Researcher: The target is a DUF4332 domain-containing protein from unclassified Chloroflexota: MDGLDRLPPRAGGSAAADVRIRALAVWPGLDRKKLARTCGDPVRVARLVERRTALPRESIIGILEGRS

The starting antibody Fv, numbered sequentially along its heavy (H:) and light (L:) chains, is: VH: QVQLVQSGGEVKKPGASVKVSCKASGYSLKLHGMSWVRQAPGQGLEWMGWIFAGAGNINYEQKFQGRVTMTTDTSTGTAYMELRSLTSDDTAVYYCARLNFVVLDGNLLLLNTVWGQGTTVTVSS VL: DIQLTQSPDSLAVSLGERATINCKSSQSFLDSSSSKNPLAWYQQKPGQPPKLLIYWASTRASGVPDRFSGSGSGTDFTLTISSLQAEDVAVYYCQQSEGTTITFGGGTKVDIK

A model of the two together, with the target as the first chain:
């Protein structure tokens, strides 16, 4: 059951903004300037998050993309 | 199937504490939030807070700050809610619910997507 | 703080007739450029936990019958049951979030007349 959290990917579009919004909701202490510079790329956002969690990178990306 | 199975009902005296467990199956507890919601007899739903185990983040409703502790044991897939300094006003059914952080078109909505069966806590002298 | 006010507190509706439940938010969270409203509806049948019914104001959750529909935007939202069935006897709750803080409406009890 997908579709609740998922939008078609697009560069710099609403999908990228959605990743950043979810990241801040889940990790409110993230540096907003550094987060903006990721352009919503889940891999780049995961690099910011890795210092705040023991989760492996693939799980972080799963959270950022809204996967189960 | 995604399932949340809660611990059994409890009877407590005023001043005691209660710790309710919520065992998650069919998904990874680390990847979603867990919301705790209570319902006093004949009353509506009252949100108590959530924990996002994988993120190490917690948000308690202001009314419960200082009295509630939410934790997880990720090795067993179990979430816990402990409420201290109980009074008769804490008599309620306590629910855990998987909390999905959904985003669409720049809007955030937190959704209680799967609910446990509830745990009745009765506080009486 | 968001307040969600549901009306009516209770209603009785004949089988096969329409039930209409209102939820009013004290403030709008809708982005001016978005059509998606961050509101959910839950159904709680007697003796059961709540169940997600509708999210984003109008999207039915999986397995929810077509007779349930949600509408509204901004601050005013409606849940409609187009042809009430016996199994629809329940209390219905609307829900929003302010950031990551969750708020429920007070509930609307629906009974068979």
């Amino acid at each position: 059951m997908d579709g609740l959290d998922r939008l078609p990917p697009r560069a710099g579009g609403s999908a990228a903004a959605d990743v950043r919004i979810r990241a801040l909701a889940v990790w409110p202490g993230l540096d907003r300037k550094k987060l903006a510079r990721t352009c919503g790329d889940p891999v780049r956002v995961a690099r910011l998050v890795e210092r705040r969690t023991a989760l492996p990178r693939e799980s972080i990306i799963g959270i950022l993309e809204g996967r189960s | 199937q995604v399932q949340l199975v809660q611990s059994g009902g409890e009877v407590k005296k005023p001043g005691a504490s209660v710790k309710v467990s919520c065992k998650a199956s069919g998904y990874s507890l680390k990847l979603h939030g867990m919301s705790w919601v209570r319902q006093a007899p004949g009353q509506g739903l009252e949100w108590m807070g959530w924990i996002f185990a994988g993120a190490g983040n917690i948000n308690y409703e202001q009314k419960f700050q200082g009295r509630v502790t939410m934790t997880t044991d990720t090795s067993t897939g179990t979430a816990y809610m402990e409420l201290r300094s109980l009074t008769s006003d804490d008599t309620a059914v306590y629910y855990c619910a998987r909390l999905n952080f959904v985003v669409l078109d720049g809007n955030l909505l937190l959704l209680n997507t799967v609910w446990g069966q509830g745990t009745t806590v009765t506080v009486s002298s | 703080d968001i307040q969600l006010t549901q009306s009516p507190d209770s209603l009785a509706v004949s089988l096969g007739e329409r039930a209409t439940i209102n939820c009013k938010s004290s403030q709008s969270f809708l982005d001016s450029s978005s059509s998606k409203n961050p509101l959910a509806w839950y159904q709680q049948k007697p003796g059961q936990p709540p169940k997600l019914l509708i999210y984003w104001a109008s999207t039915r959750a999986s397995g929810v019958p077509d007779r349930f529909s949600g509408s509204g935007s901004g601050t005013d939202f409606t849940l409609t049951i187009s042809s009430l069935q016996a199994e629809d006897v329940a209390v219905y709750y609307c829900q929003q979030s302010e950031g990551t803080t969750i708020t429920f409406g007070g509930g609307t009890k629906v009974d068979i007349k």

Modeller: All structures and outcomes here are computed predictions, untested by experiment.

Researcher: Should H:G54P, in CDR-H2, be considered a gain-of-binding substitution?

Modeller: No, it is predicted to lose binding. The glycine backbone hydrogen-bonds to target T53, whereas the proline candidate has no reliable placement. Proline restricts the backbone and lacks an amide hydrogen, either of which could upset this loop.

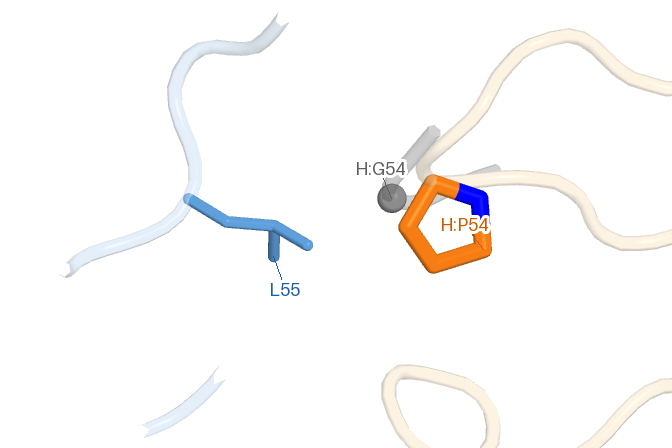
H:G54P near target L55, with old side chains gray, new ones orange and target residues blue. These views use one predicted model apiece and draw its polar contacts as dashes; the discussion ignores those that don't recur across predictions.

Researcher: True or false: H:H32K, H:V103A and H:L104S together would favor binding.

Modeller: True, by prediction, and this becomes the parent. In CDR-H1, histidine only grazes target R67 and S68; lysine hydrogen-bonds to the R67 backbone and rests against S68. In CDR-H3, alanine keeps valine's contact with target D18 but gives up I21 and R22, while H:104 still just brushes D18. H:D105 gains a backbone hydrogen bond to D18, and H:L108 reaches target I21. No single substitution can take the credit.

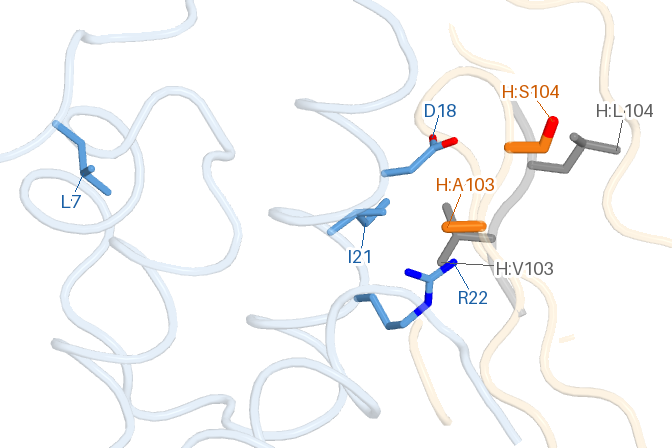
H:V103A and H:L104S with target L7, D18, I21 and R22.

Researcher: Do H:G54E, H:S104D and H:L108Y push affinity up or down?

Modeller: Far down, as modelled, with no dependable binding arrangement. In the parent, H:G54 bonds to target T53, H:S104 skims D18, and H:L108 lies against I21 and A25. Charge repulsion near D18 or crowding by tyrosine could contribute, but the effects are inseparable.

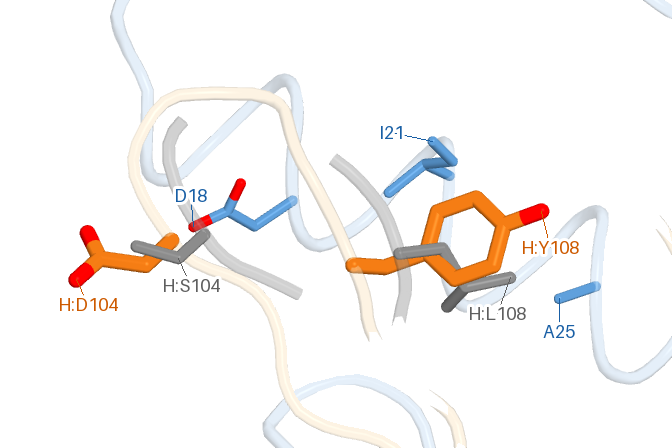
H:L108Y and H:S104D laid onto the parent's pose, with target D18, I21 and A25.

Researcher: Does H:A103H reduce how well the binder holds on?

Modeller: Yes, the predicted hold is much weaker. Alanine sits against target D18, while histidine leaves the complex without a convincing pose. Its ring may be too bulky beside this helix.

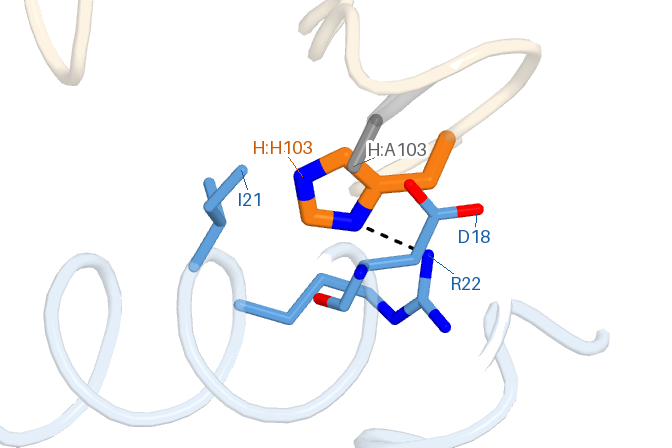
H:A103H with target D18, I21 and R22.

Researcher: Would H:A55Y, H:N57L and H:F101W make a gain-of-binding candidate?

Modeller: No, a large loss is predicted, and placement becomes uncertain. The parent's H:A55 touches target W27, and H:N57 hydrogen-bonds to the V26 backbone. H:F101 covers target A25 and V26 while its backbone bonds to R22. Leucine cannot make asparagine's side-chain bond, and the larger rings may not fit.

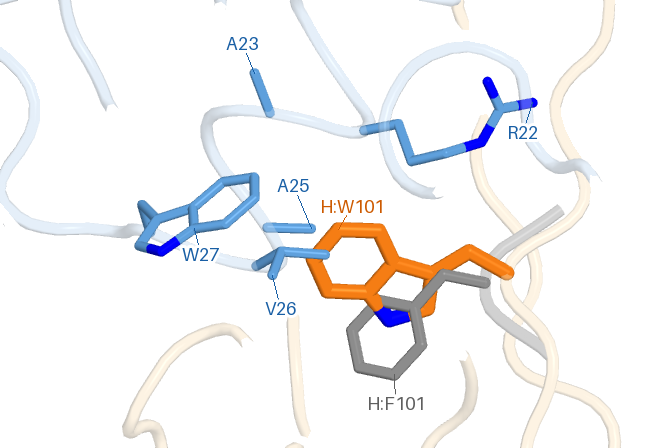
H:F101W laid onto the parent's pose, with target R22, A23, A25, V26 and W27.

Researcher: True or false: H:N100E would favor binding over the parent.

Modeller: True, the predictions say, and it carries forward. Neither residue at this CDR-H3 position touches the target consistently, so contacts do not explain the gain.

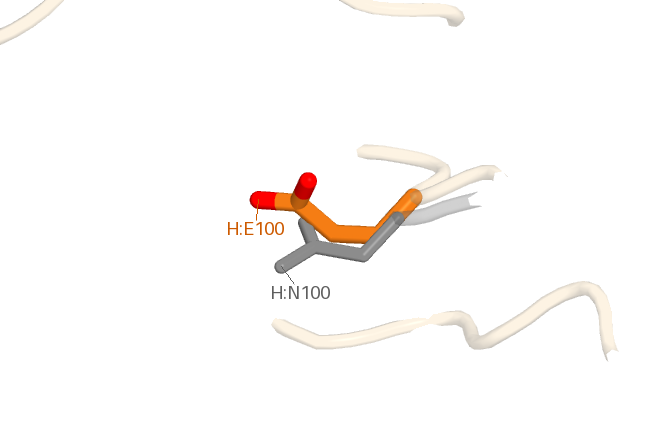
H:N100E, with no target residue close enough to draw.

Researcher: Which way does H:L108N move affinity?

Modeller: Sharply down, in the prediction. Leucine contacts target I21 and A25; asparagine keeps only I21. Hydrogen bonds from H:D105 to target S14 and from H:G106 to D18 also vanish, despite added packing of H:L31 on target L55 and H:A103 on R22. This nonpolar patch seems to need a hydrophobic partner that steadies the loop.

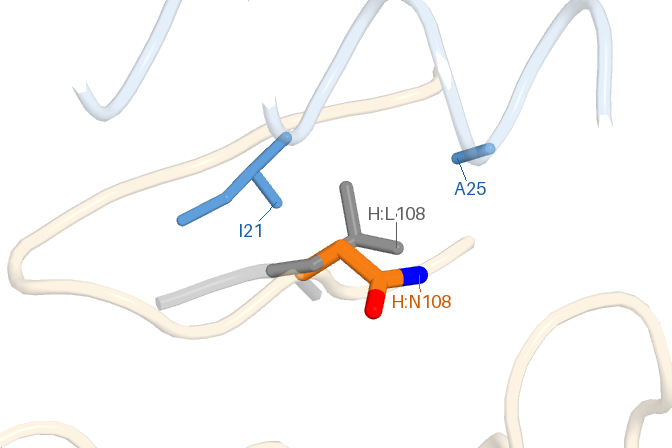
H:L108N with target I21 and A25.

Researcher: Do H:W50I and H:L108A loosen the binder's hold?

Modeller: Yes, the computed hold is greatly reduced, with no trustworthy pose. H:W50 in CDR-H2 only grazes target A25, while H:L108 covers I21 and A25. Shrinking both probably leaves that helix face poorly filled, though neither is isolated here.

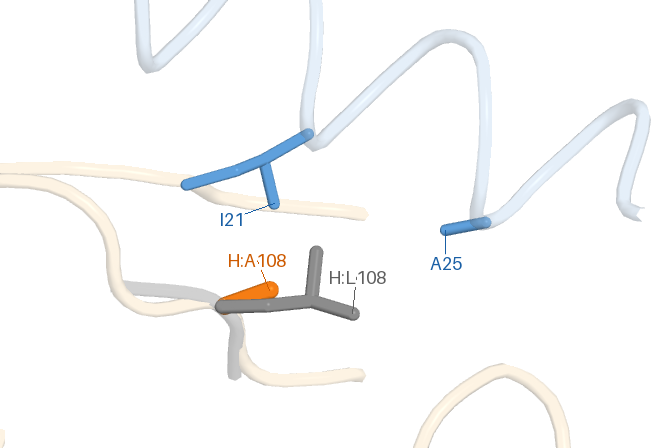
H:L108A with target I21 and A25.

Researcher: Does H:A103I count as a gain-of-binding substitution?

Modeller: No, it is predicted to lose heavily. Isoleucine extends alanine's contact with target D18 to I21 and R22. H:L31 also reaches target S68, and H:K32 bonds to the G66 backbone. However, H:D105 loses its hydrogen bonds to target S14 and D18, and H:G106 loses its bond to D18. The extra bulk appears to displace the loop, so more packing here is a poor trade.

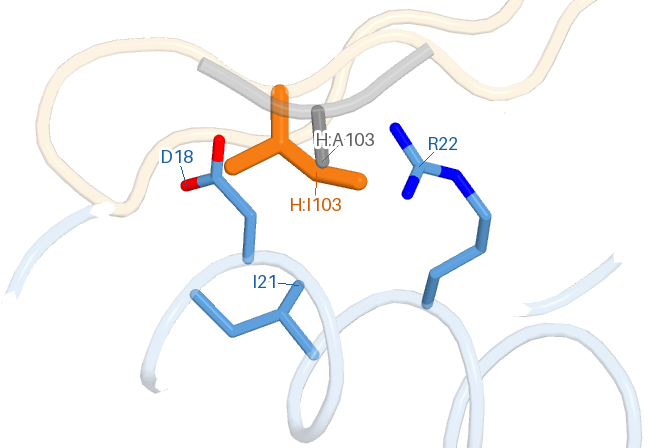
H:A103I with target D18, I21 and R22.

Researcher: True or false: H:G56P with H:N112M would favor binding.

Modeller: True, as modelled, giving a new parent. Glycine has no persistent target contact, and proline just brushes target R52. H:112 in CDR-H3 makes no lasting contact either way. Nearby, H:A55 gains a backbone hydrogen bond to target T53, and H:N57 settles against P28. Proline may stiffen CDR-H2 in a useful shape, but methionine could also contribute.

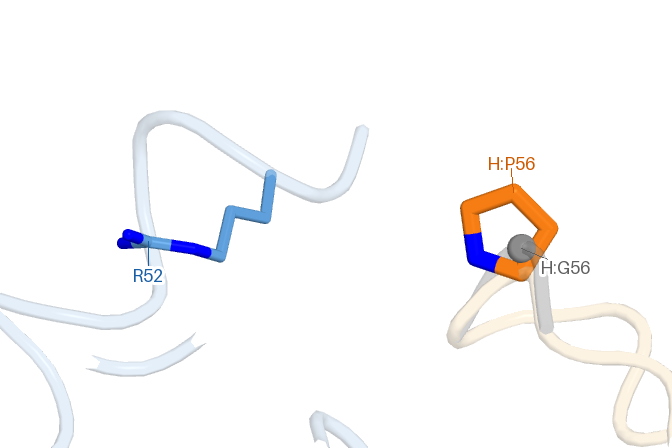
H:G56P with target R52.

Researcher: Do H:L31Y, H:A55P and H:F101R raise or lower affinity?

Modeller: They lower predicted affinity greatly, and no credible pose emerges. In the parent, H:L31 meets target L55, H:A55 makes backbone bonds to W27 and T53, and H:F101 covers A25 and V26. Proline could disrupt those bonds, and arginine would bring charge to a nonpolar patch near target R22, but the cause is unresolved.

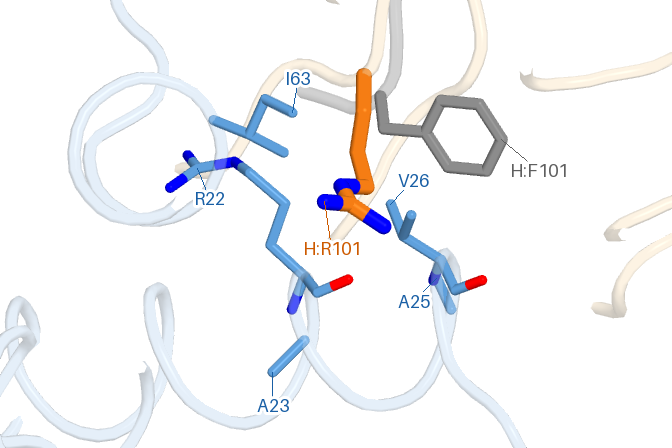
H:F101R laid onto the parent's pose, with target R22, A23, A25, V26 and I63.

Researcher: Does H:D105N weaken the hold?

Modeller: No, the predicted hold is about the same, so the parent stays. Asparagine preserves aspartate's hydrogen bond to target S14 and backbone bond to D18, adding a backbone bond to S14. Hydrogen bonding seems to matter more here than charge.

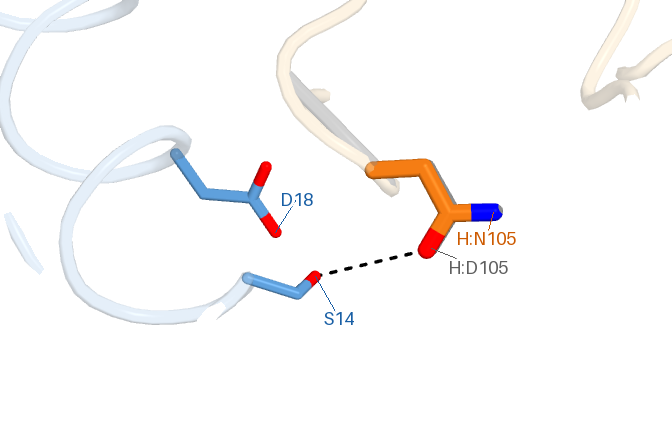
H:D105N with target S14 and D18.

Researcher: Should H:L31H, H:A103V and L:T100L be considered a gain-of-binding combination?

Modeller: No, predicted binding falls steeply, leaving the pose uncertain. The parent's H:L31 contacts target L55, H:A103 contacts D18, and L:T100 in CDR-L3 contacts A25. Restoring valine fits the pattern of bulk being costly at H:103, although the other substitutions may share the blame.

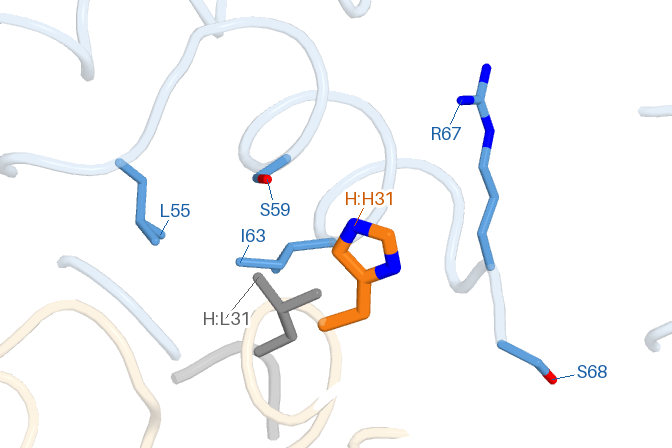
H:L31H with target L55, S59, I63, R67 and S68.

Researcher: True or false: H:A55S would favor binding.

Modeller: False; it is predicted to disfavor binding. Serine keeps alanine's backbone bonds to target W27 and T53 and its packing against W27, and also touches V26. No contact loss explains the decline, but burying a hydroxyl beside nonpolar residues may be costly.

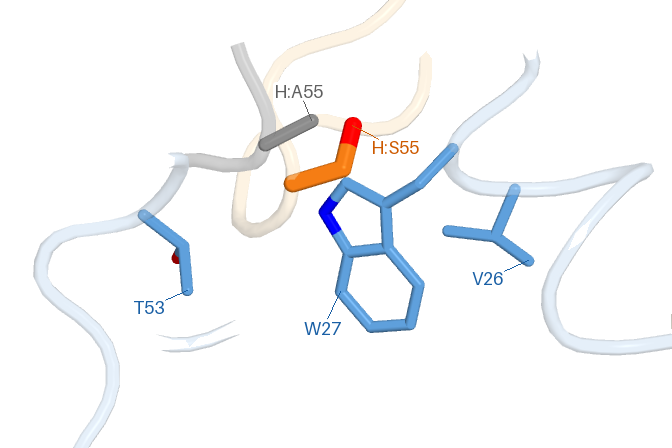
H:A55S with target V26, W27 and T53.

Researcher: Do H:G54L and H:G106E send affinity up or down?

Modeller: Far down, by prediction. Leucine keeps the backbone bond to target T53 and adds contact with L55. Glutamate trades glycine's backbone bond to target D18 for contact with A17 and I21. H:L31 gains target S59 and I63, and H:N57 bonds to the A25 backbone, but H:F101 leaves V26 and H:D105 loses its bond to S14. Adding side chains at these glycines seems to shift the interface.

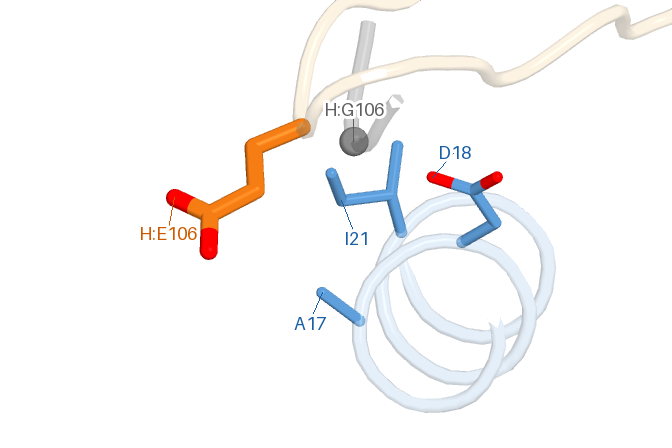
H:G106E with target A17, D18 and I21.

Researcher: Which design is best overall, and what does this target want?

Modeller: The last parent, predicted to bind far better than the start and with a confidently modelled interface. It carries H:H32K, H:N100E, H:V103A, H:L104S, H:G56P and H:N112M: VH: QVQLVQSGGEVKKPGASVKVSCKASGYSLKLKGMSWVRQAPGQGLEWMGWIFAGAPNINYEQKFQGRVTMTTDTSTGTAYMELRSLTSDDTAVYYCARLEFVASDGNLLLLMTVWGQGTTVTVSS VL: DIQLTQSPDSLAVSLGERATINCKSSQSFLDSSSSKNPLAWYQQKPGQPPKLLIYWASTRASGVPDRFSGSGSGTDFTLTISSLQAEDVAVYYCQQSEGTTITFGGGTKVDIK

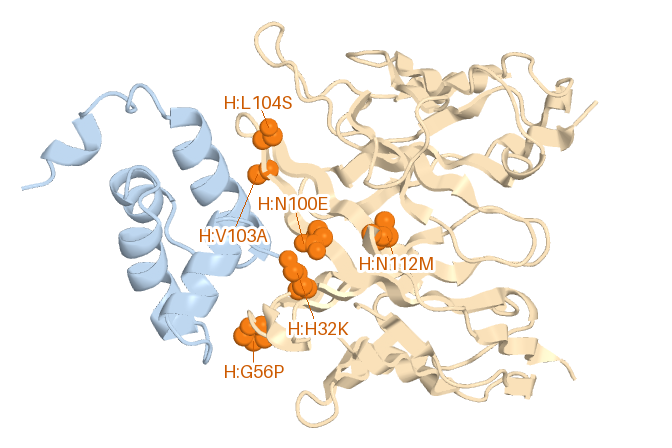
The final complex, with the target pale blue, the binder pale orange and side chains that differ from the start as orange spheres.

Modeller: The predictions favor hydrophobic cover for target I21, A25, V26 and I63, supplied by H:L108, H:F101 and H:F52, with L:T100 alongside. They favor a small H:A103, aspartate or asparagine at H:105, and H:G106, preserving hydrogen bonds to target S14 and D18.

Along the target's loops, the preferred design uses H:G54 and H:A55 for backbone bonds to T53 and W27, and H:N57 to bond to neighboring V26. H:K30 and H:L31 lie against target L55, and H:K32 reaches the R67 backbone. It also keeps H:E100, H:P56 and H:M112, despite their having little or no direct contact.

The predictions argue against bulk at H:103, a polar side chain at H:108, serine at H:55 and proline at H:54. Extra packing that costs the CDR-H3 hydrogen bonds is expected to weaken binding.